A lone cysteine, the only one in its chain, lies midway along a leucine-rich helix at this binding site. The target is an HU family DNA-binding protein from a candidate division KSB1 bacterium, and the binder is a three-helix minibinder of 92 residues. All structures and binding outcomes here come from computation, and none has been measured.

Target sequence: MTTTELTKTLSQRMQVSQREARELLRLLCDTITRSLTHKETVIVRGFGSFGIRRRAARKSYNPAARRHMLLPPKDVLFFRPAERLKQLMAKRSKRS

Starting binder: SEKLRIVRKFKRKMKKALKKVEDSGDDSPEAKEMIQYFKDVINAIDLAEKDVLKHGDEEVEENAEEVRAFAERPVMPLLKEAVDALDFAKNQ

Folding the sequences together gives this model.
């Protein structure tokens, strides 16, 4: 289901304009985005949590250079679904 | 503000539909699941309302596009839950 299809359906079910439904989606995403750009955890009860985790610097062998190279630390975005959402997503996937 | 108006409008509509299901007396597993869908969506809308109240008309940075795309992925299934719950409530 595309973003357009979802917001159109939501607008129909709630009897609001498609513009208002798109704006709700934007505001939900902005809330999460604002927190993540400030490196804060966002918890949505019953749904899951969003965060940033730091992957440490590590050494990896580079066959082309024939030596170990230091890979720098990196911030990684993650989403940890609540257990109920995991079960729902597994049903939709059939194989996940 | 327009942002606050929209968030509050959606919250009001979700709470009204939730109350309709709660008042129906339906205690089936499906009804209990839909009630939880409503609560999950309302929790997310509450967070957006608090964010709007705190930041007003402040825009999210343009260079946050990667983070925004990341946030959108799980928000989509949350809104699909809202659609399912609203459809269920319509039949109550």
């Amino acid at each position: 289901m595309t973003t357009t299809e979802l917001t159109k359906t939501l607008s129909q079910r709630m009897q609001v304009s498609q513009r208002e439904a798109r704006e709700l989606l934007r505001l939900l995403c902005d809330t999460i985005t604002r927190s993540l750009t400030h490196k804060e955890t966002v918890i949505v009860r019953g749904f899951g949590s969003f965060g940033i985790r730091r992957r440490a610097a590590r050494k990896s062998y580079n066959p082309a250079a024939r030596r170990h190279m230091l890979l720098p630390p990196k911030d990684v975005l993650f989403f940890r679904p609540a257990e109920r959402l995991k079960q729902l997503m597994a049903k939709r996937s059939k194989r996940s | 503000s327009e942002k606050l108006r929209i968030v509050r409008k959606f919250k009001r509509k979700m709470k009204k539909a939730l109350k309709k299901v709660e008042d129906s007396g339906d205690d089936s597993p499906e009804a209990k699941e839909m009630i939880q869908y409503f609560k999950d969506v309302i929790n997310a809308i509450d967070l957006a309302e608090k964010d709007v109240l705190k930041h007003g008309d402040e825009e999210v940075e343009e260079n946050a596009e990667e983070v925004r795309a990341f946030a959108e992925r799980p928000v989509m299934p949350l809104l699909k839950e809202a659609v399912d719950a609203l459809d269920f409530a319509k039949n109550q």

Each mutant is compared with the parent, meaning the best design so far, and an edit is carried forward only if it improves on that parent.

## Mutant 1: Pro74Ala

Pro74Ala, in the binder's third helix, is predicted to be neutral. The proline rests against the target's Phe47, Phe50 and Phe79, whereas alanine reaches only Phe50, and several other contacts shift. Alanine usually suits a helix better than proline does, which may offset the lost packing. The parent keeps its proline.

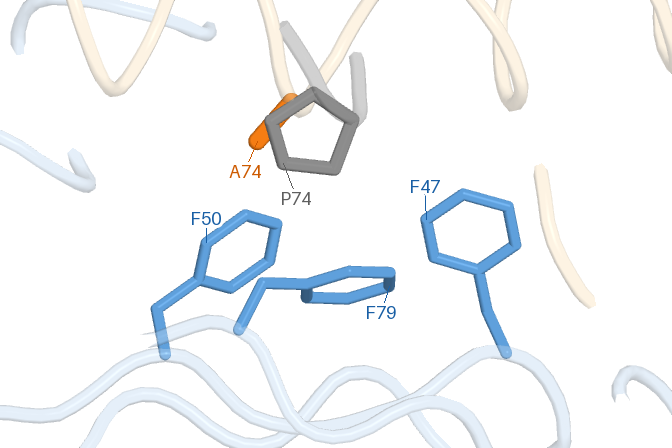
Pro74Ala beside target Phe47, Phe50 and Phe79, with the old side chain in gray, the new one in orange and target residues in blue. These views use one predicted model apiece and draw its polar contacts as dashes; a bond that most other predictions lack is treated as absent in the text.

## Mutant 2: Glu30Lys

The calculation is indifferent to Glu30Lys, in the second helix. Neither side chain makes lasting contact with the target, so even a reversal of charge probably has little to act on.

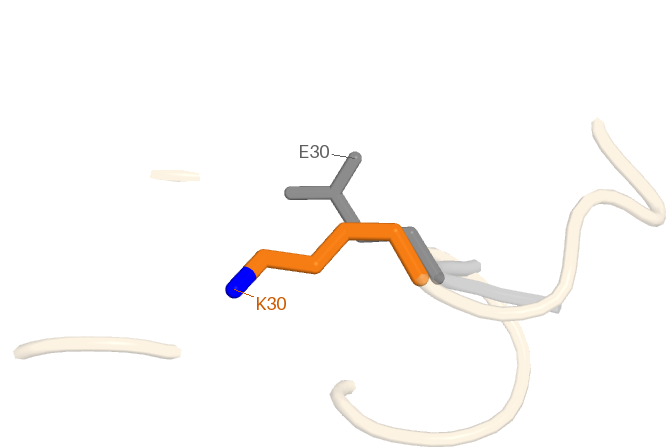
Glu30Lys, with no target residue near enough to be drawn.

## Mutant 3: Pro74Phe

Pro74Phe is favored by the calculation, and this mutant becomes the parent. The new ring lies against target Phe50 and Phe79, giving up proline's contact with Phe47. Elsewhere, binder Asp40 now meets target Phe47, and binder Leu79 reaches target Leu10. A larger side chain plausibly covers this aromatic patch more fully than proline or alanine can. Removing proline is unlikely to be the whole explanation, since alanine does that too.

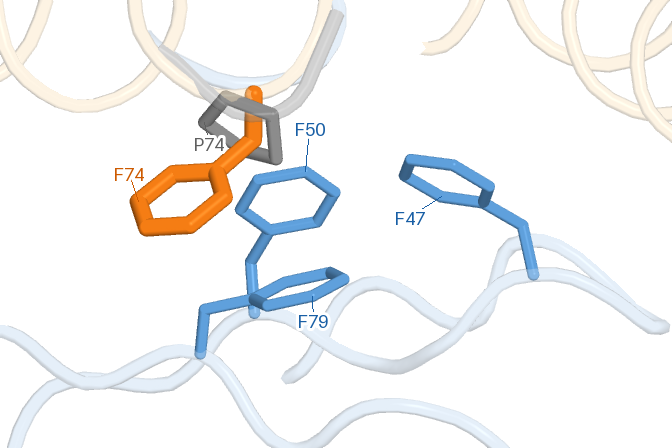
Pro74Phe with target Phe47, Phe50 and Phe79.

## Mutant 4: Asp51Trp

Asp51Trp, in the second helix, is expected to reduce affinity. Aspartate sits against target Thr31 and Arg34 and forms a salt bridge with the arginine. Tryptophan touches the same residues but has no charge to offer. The likely lesson is that added bulk does not make up for the charge pair here.

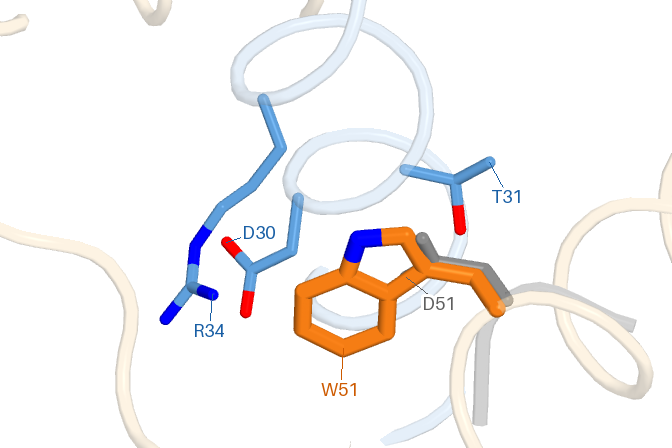
Asp51Trp near target Asp30, Thr31 and Arg34.

## Mutant 5: Ala44Val

Ala44Val, also in the second helix, is predicted to be deleterious. Alanine only grazes the target's Leu28 and Val44. The new valine presses against both, while binder Leu47 loses its own contact with target Val44. The branched side chain may crowd a tight space, and valine is also a poorer helix former. Closer contact at one position need not mean a better fit overall.

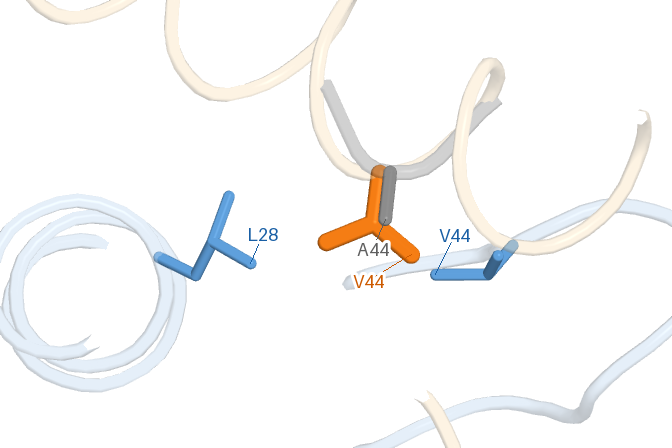
The binder's Ala44Val beside the target's Leu28 and Val44.

## Mutant 6: Glu72Ser

Glu72Ser, in the third helix, leaves predicted affinity about where it was. Glutamate leans on the target's cysteine, Cys29, which the shorter serine scarcely reaches. Binder Asn43 meanwhile gains a hydrogen bond to target Arg45. Either the cysteine contact is worth little or the changes balance.

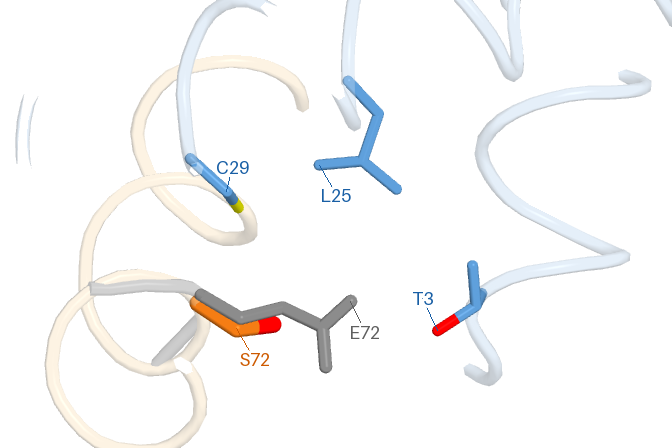
Glu72Ser with target Thr3, Leu25 and Cys29.

## Mutant 7: Met76Leu

The calculation neither favors nor disfavors Met76Leu, one turn farther along that helix. Both side chains nestle against target Thr3, Leu6 and Leu25, and binder Lys80 picks up a contact with Leu6. Leucine is close to methionine in size and is also hydrophobic, so it appears to do the same job.

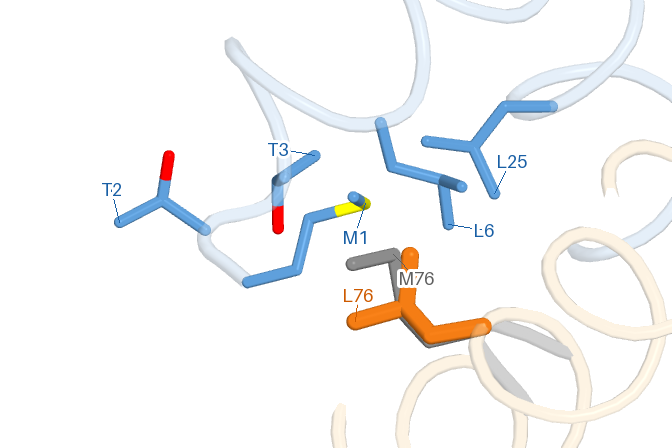
Met76Leu among target Met1, Thr2, Thr3, Leu6 and Leu25.

## Mutant 8: Phe74Arg

Phe74Arg is predicted to be neutral, so phenylalanine stays. Arginine keeps the contacts with target Phe50 and Phe79. Its long chain and flat, positively charged tip can both lie against aromatic rings, which may be why it can stand in. Taken with proline and alanine, this suggests that position 74 rewards reach and surface area without requiring a ring.

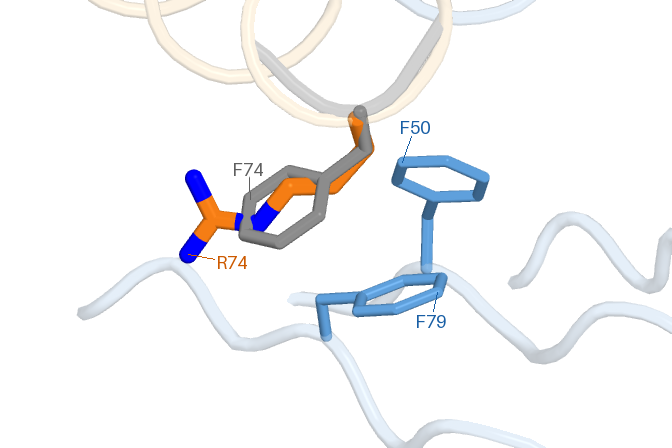
Phe74Arg against target Phe50 and Phe79.

## Mutant 9: Phe70Leu

Phe70Leu, in the third helix, is disfavored by the calculation. Phenylalanine spans Leu77, Phe78 and Phe79 on a target strand, but leucine retains only Leu77. Binder Asp40 also parts from target Phe47, and binder Asn43 loses its hydrogen bond to the backbone of target Arg45. Hydrophobicity alone seems insufficient here, probably because it takes a broad side chain to cover the strand.

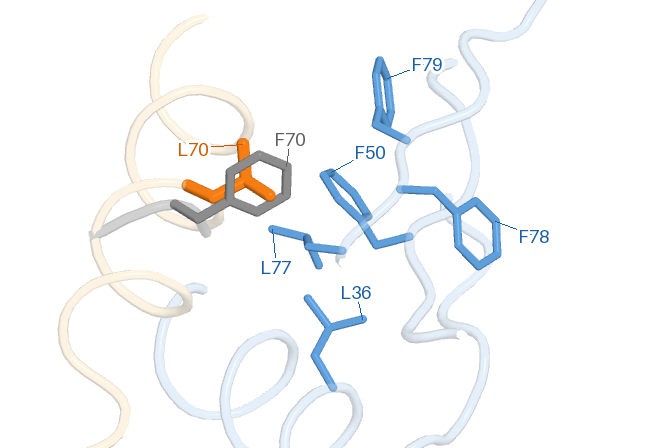
Phe70Leu with target Leu36, Phe50, Leu77, Phe78 and Phe79.

## Mutant 10: Lys90Met

No real change in affinity is expected from Lys90Met, near the binder's C terminus. Lysine has no stable partner on the target, and methionine merely brushes target Arg13. The position seems too peripheral for a hydrophobic side chain to bury much surface.

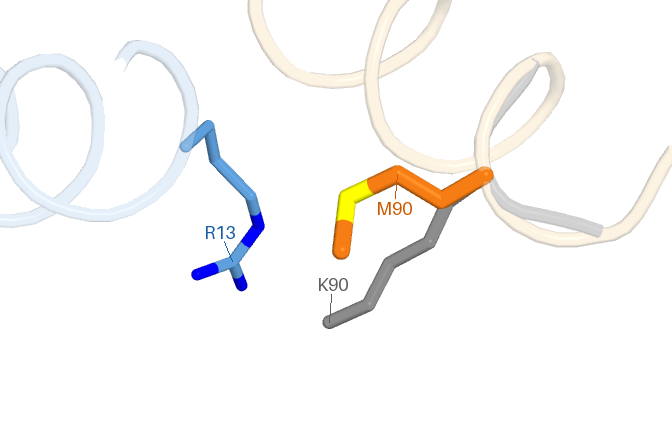
Lys90Met near target Arg13.

## Mutant 11: Met14Leu

Met14Leu, in the binder's first helix, comes out neutral in the calculation. Old and new side chains both touch the target's own Met14, and binder Ile45 gains a contact with target Leu24. As at position 76, one medium-sized hydrophobic residue can apparently replace another.

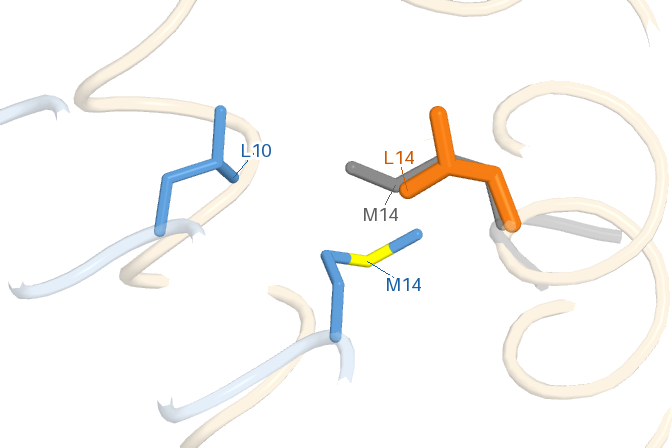
The binder's Met14Leu beside the target's Leu10 and Met14.

## Mutant 12: Met76Trp

Met76Trp is predicted to be deleterious. Tryptophan still meets target Thr3 and Leu6 but loses Leu25, which methionine and leucine both reach. Binder Leu79 also slips away from target Leu10. The rigid double ring is probably too bulky for a space that accepts either smaller side chain.

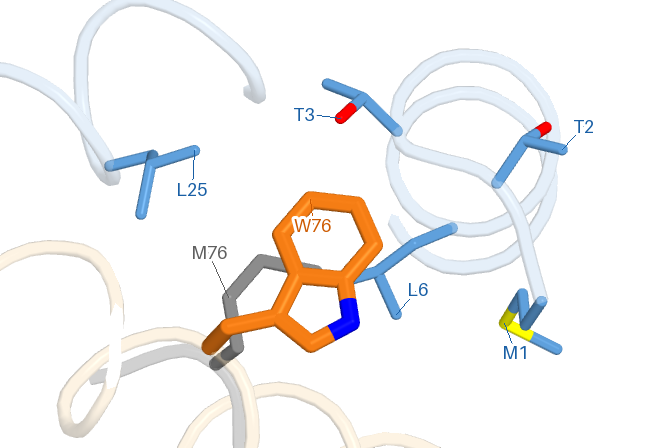
Met76Trp among target Met1, Thr2, Thr3, Leu6 and Leu25.

## Mutant 13: Leu79Lys

Leu79Lys, in the third helix, is expected to reduce affinity sharply. The parent's leucine sits in a cluster formed by target Leu6, Leu10, Leu25 and Leu28, of which lysine keeps only Leu6 and Leu25. The disturbance spreads: although some new contacts appear, binder Phe10 loses target Leu10, binder Val75 loses target Leu28, and binder Asn43 no longer bonds to the backbone of target Arg45. A charged group is costly to take out of water, and leucines offer it no partner, which likely explains the size of the penalty.

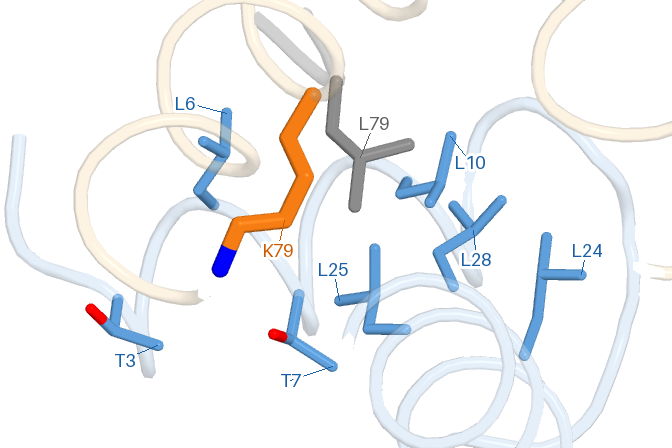
Leu79Lys with target residues including Leu6, Leu10, Leu24, Leu25 and Leu28.

## Mutant 14: Glu72Asp

The calculation disfavors Glu72Asp. Aspartate hardly reaches target Cys29, but the same is true of serine, which is tolerated, so that loss alone is a poor explanation. Here binder Leu79 also loses target Leu10 and Leu28, while binder Ala44 settles against target Val44. Aspartate holds its charge close to the backbone and suits helices poorly, so it may unsettle the packing of the third helix.

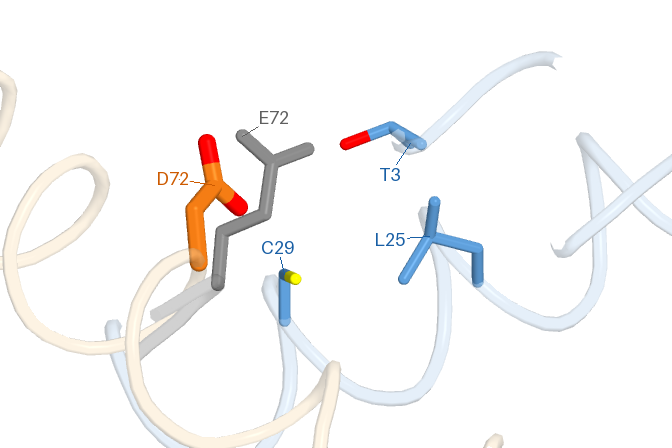
Glu72Asp with target Thr3, Leu25 and Cys29.

## Mutant 15: Glu2Lys

Glu2Lys, at the start of the first helix, is predicted to be neutral. Glutamate pairs with target Arg19 in the starting design, but it has no persistent contact in the parent, and lysine makes none either. A salt bridge that comes and goes at the end of a helix probably contributes little.

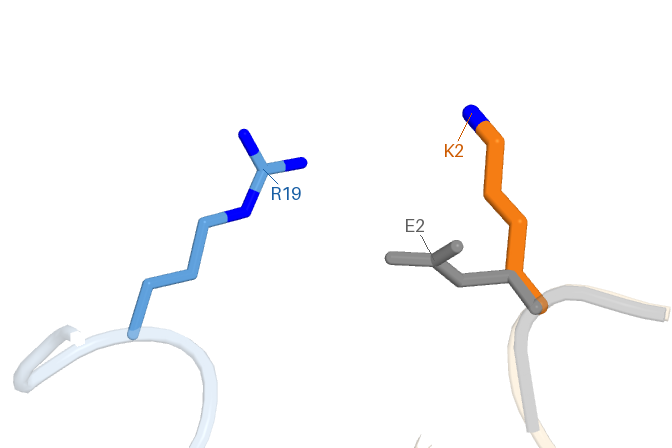
Glu2Lys near target Arg19.

## Mutant 16: Ile6Ser

Ile6Ser, one turn along, is expected to leave affinity much the same. Isoleucine lies against target Glu20 and Glu23, whereas serine only skims Glu23 and Leu27. Binder Lys9 loses target Val16, and binder Phe10 loses target Leu10 and Ala21. The contacts do not explain why these losses cost so little.

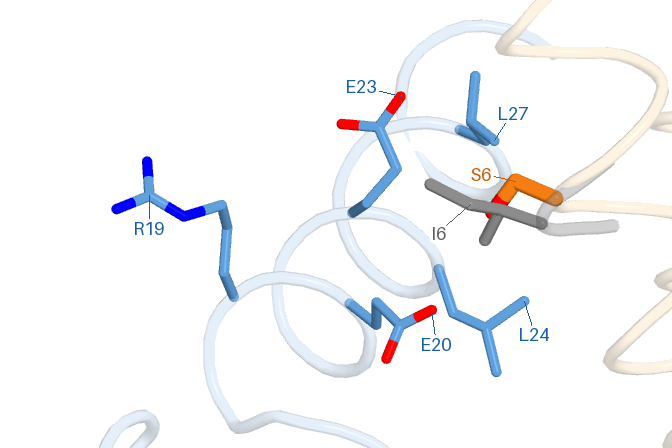
Ile6Ser with target Arg19, Glu20, Glu23, Leu24 and Leu27.

## Mutant 17: Asp40Asn

Asp40Asn, in the second helix, is predicted to be beneficial and is kept. Both side chains rest on the target loop at Gly46 and Phe47, but asparagine adds a hydrogen bond to the backbone of Gly46. Its amide can donate a hydrogen bond, which a charged aspartate cannot, and this is a plausible source of the gain. Binder Leu79 loses target Leu10 here too, so that contact alone is unlikely to account for the earlier setbacks.

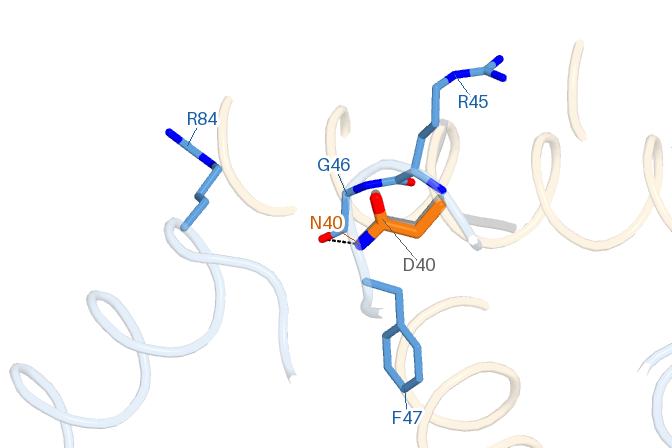
Asp40Asn with target Arg45, Gly46, Phe47 and Arg84.

## The resulting design

The best design overall carries Pro74Phe and Asp40Asn. The calculation favors it over the starting binder by a wide margin, and its interface is predicted with confidence.

Final binder: SEKLRIVRKFKRKMKKALKKVEDSGDDSPEAKEMIQYFKNVINAIDLAEKDVLKHGDEEVEENAEEVRAFAERFVMPLLKEAVDALDFAKNQ

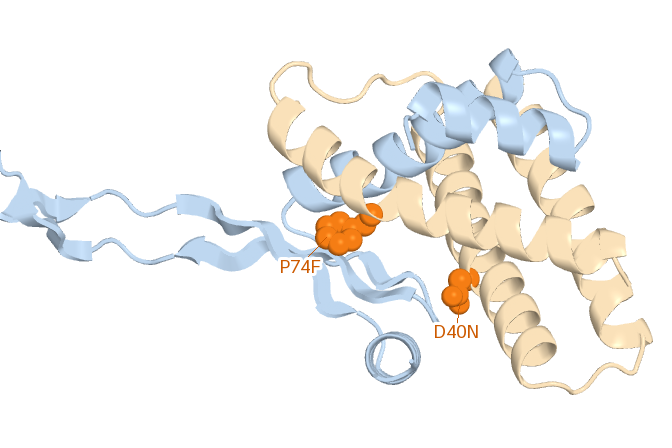
The whole final complex, with the target in pale blue, the binder in pale orange and the side chains from Pro74Phe and Asp40Asn as orange spheres.

## What this target wants from a binder

The predictions favor a hydrophobic face on the third helix, matched in shape to the target's leucines and phenylalanines. Binder Leu79 belongs in the leucine cluster, where lysine is the most damaging edit tried. Position 70 does better with phenylalanine than with leucine, and position 74 with a large side chain, phenylalanine or arginine, against target Phe50 and Phe79. Position 76 accepts methionine or leucine, while tryptophan is disfavored. At position 72, glutamate or serine is preferred to aspartate.

On the second helix, the predictions favor specific polar partners: asparagine at 40 to bond with the backbone of target Gly46, and aspartate at 51 to pair with target Arg34. Trading that charge for tryptophan, or enlarging binder Ala44 to valine, is expected to reduce affinity.

On the first helix, binder Phe10 is modelled amid target Leu10, Met14, Val16 and Leu24, though no edit tests it directly. The edits tried at binder positions 2, 6 and 14, like those at 30 and 90, make little predicted difference, so these positions appear to leave the most freedom.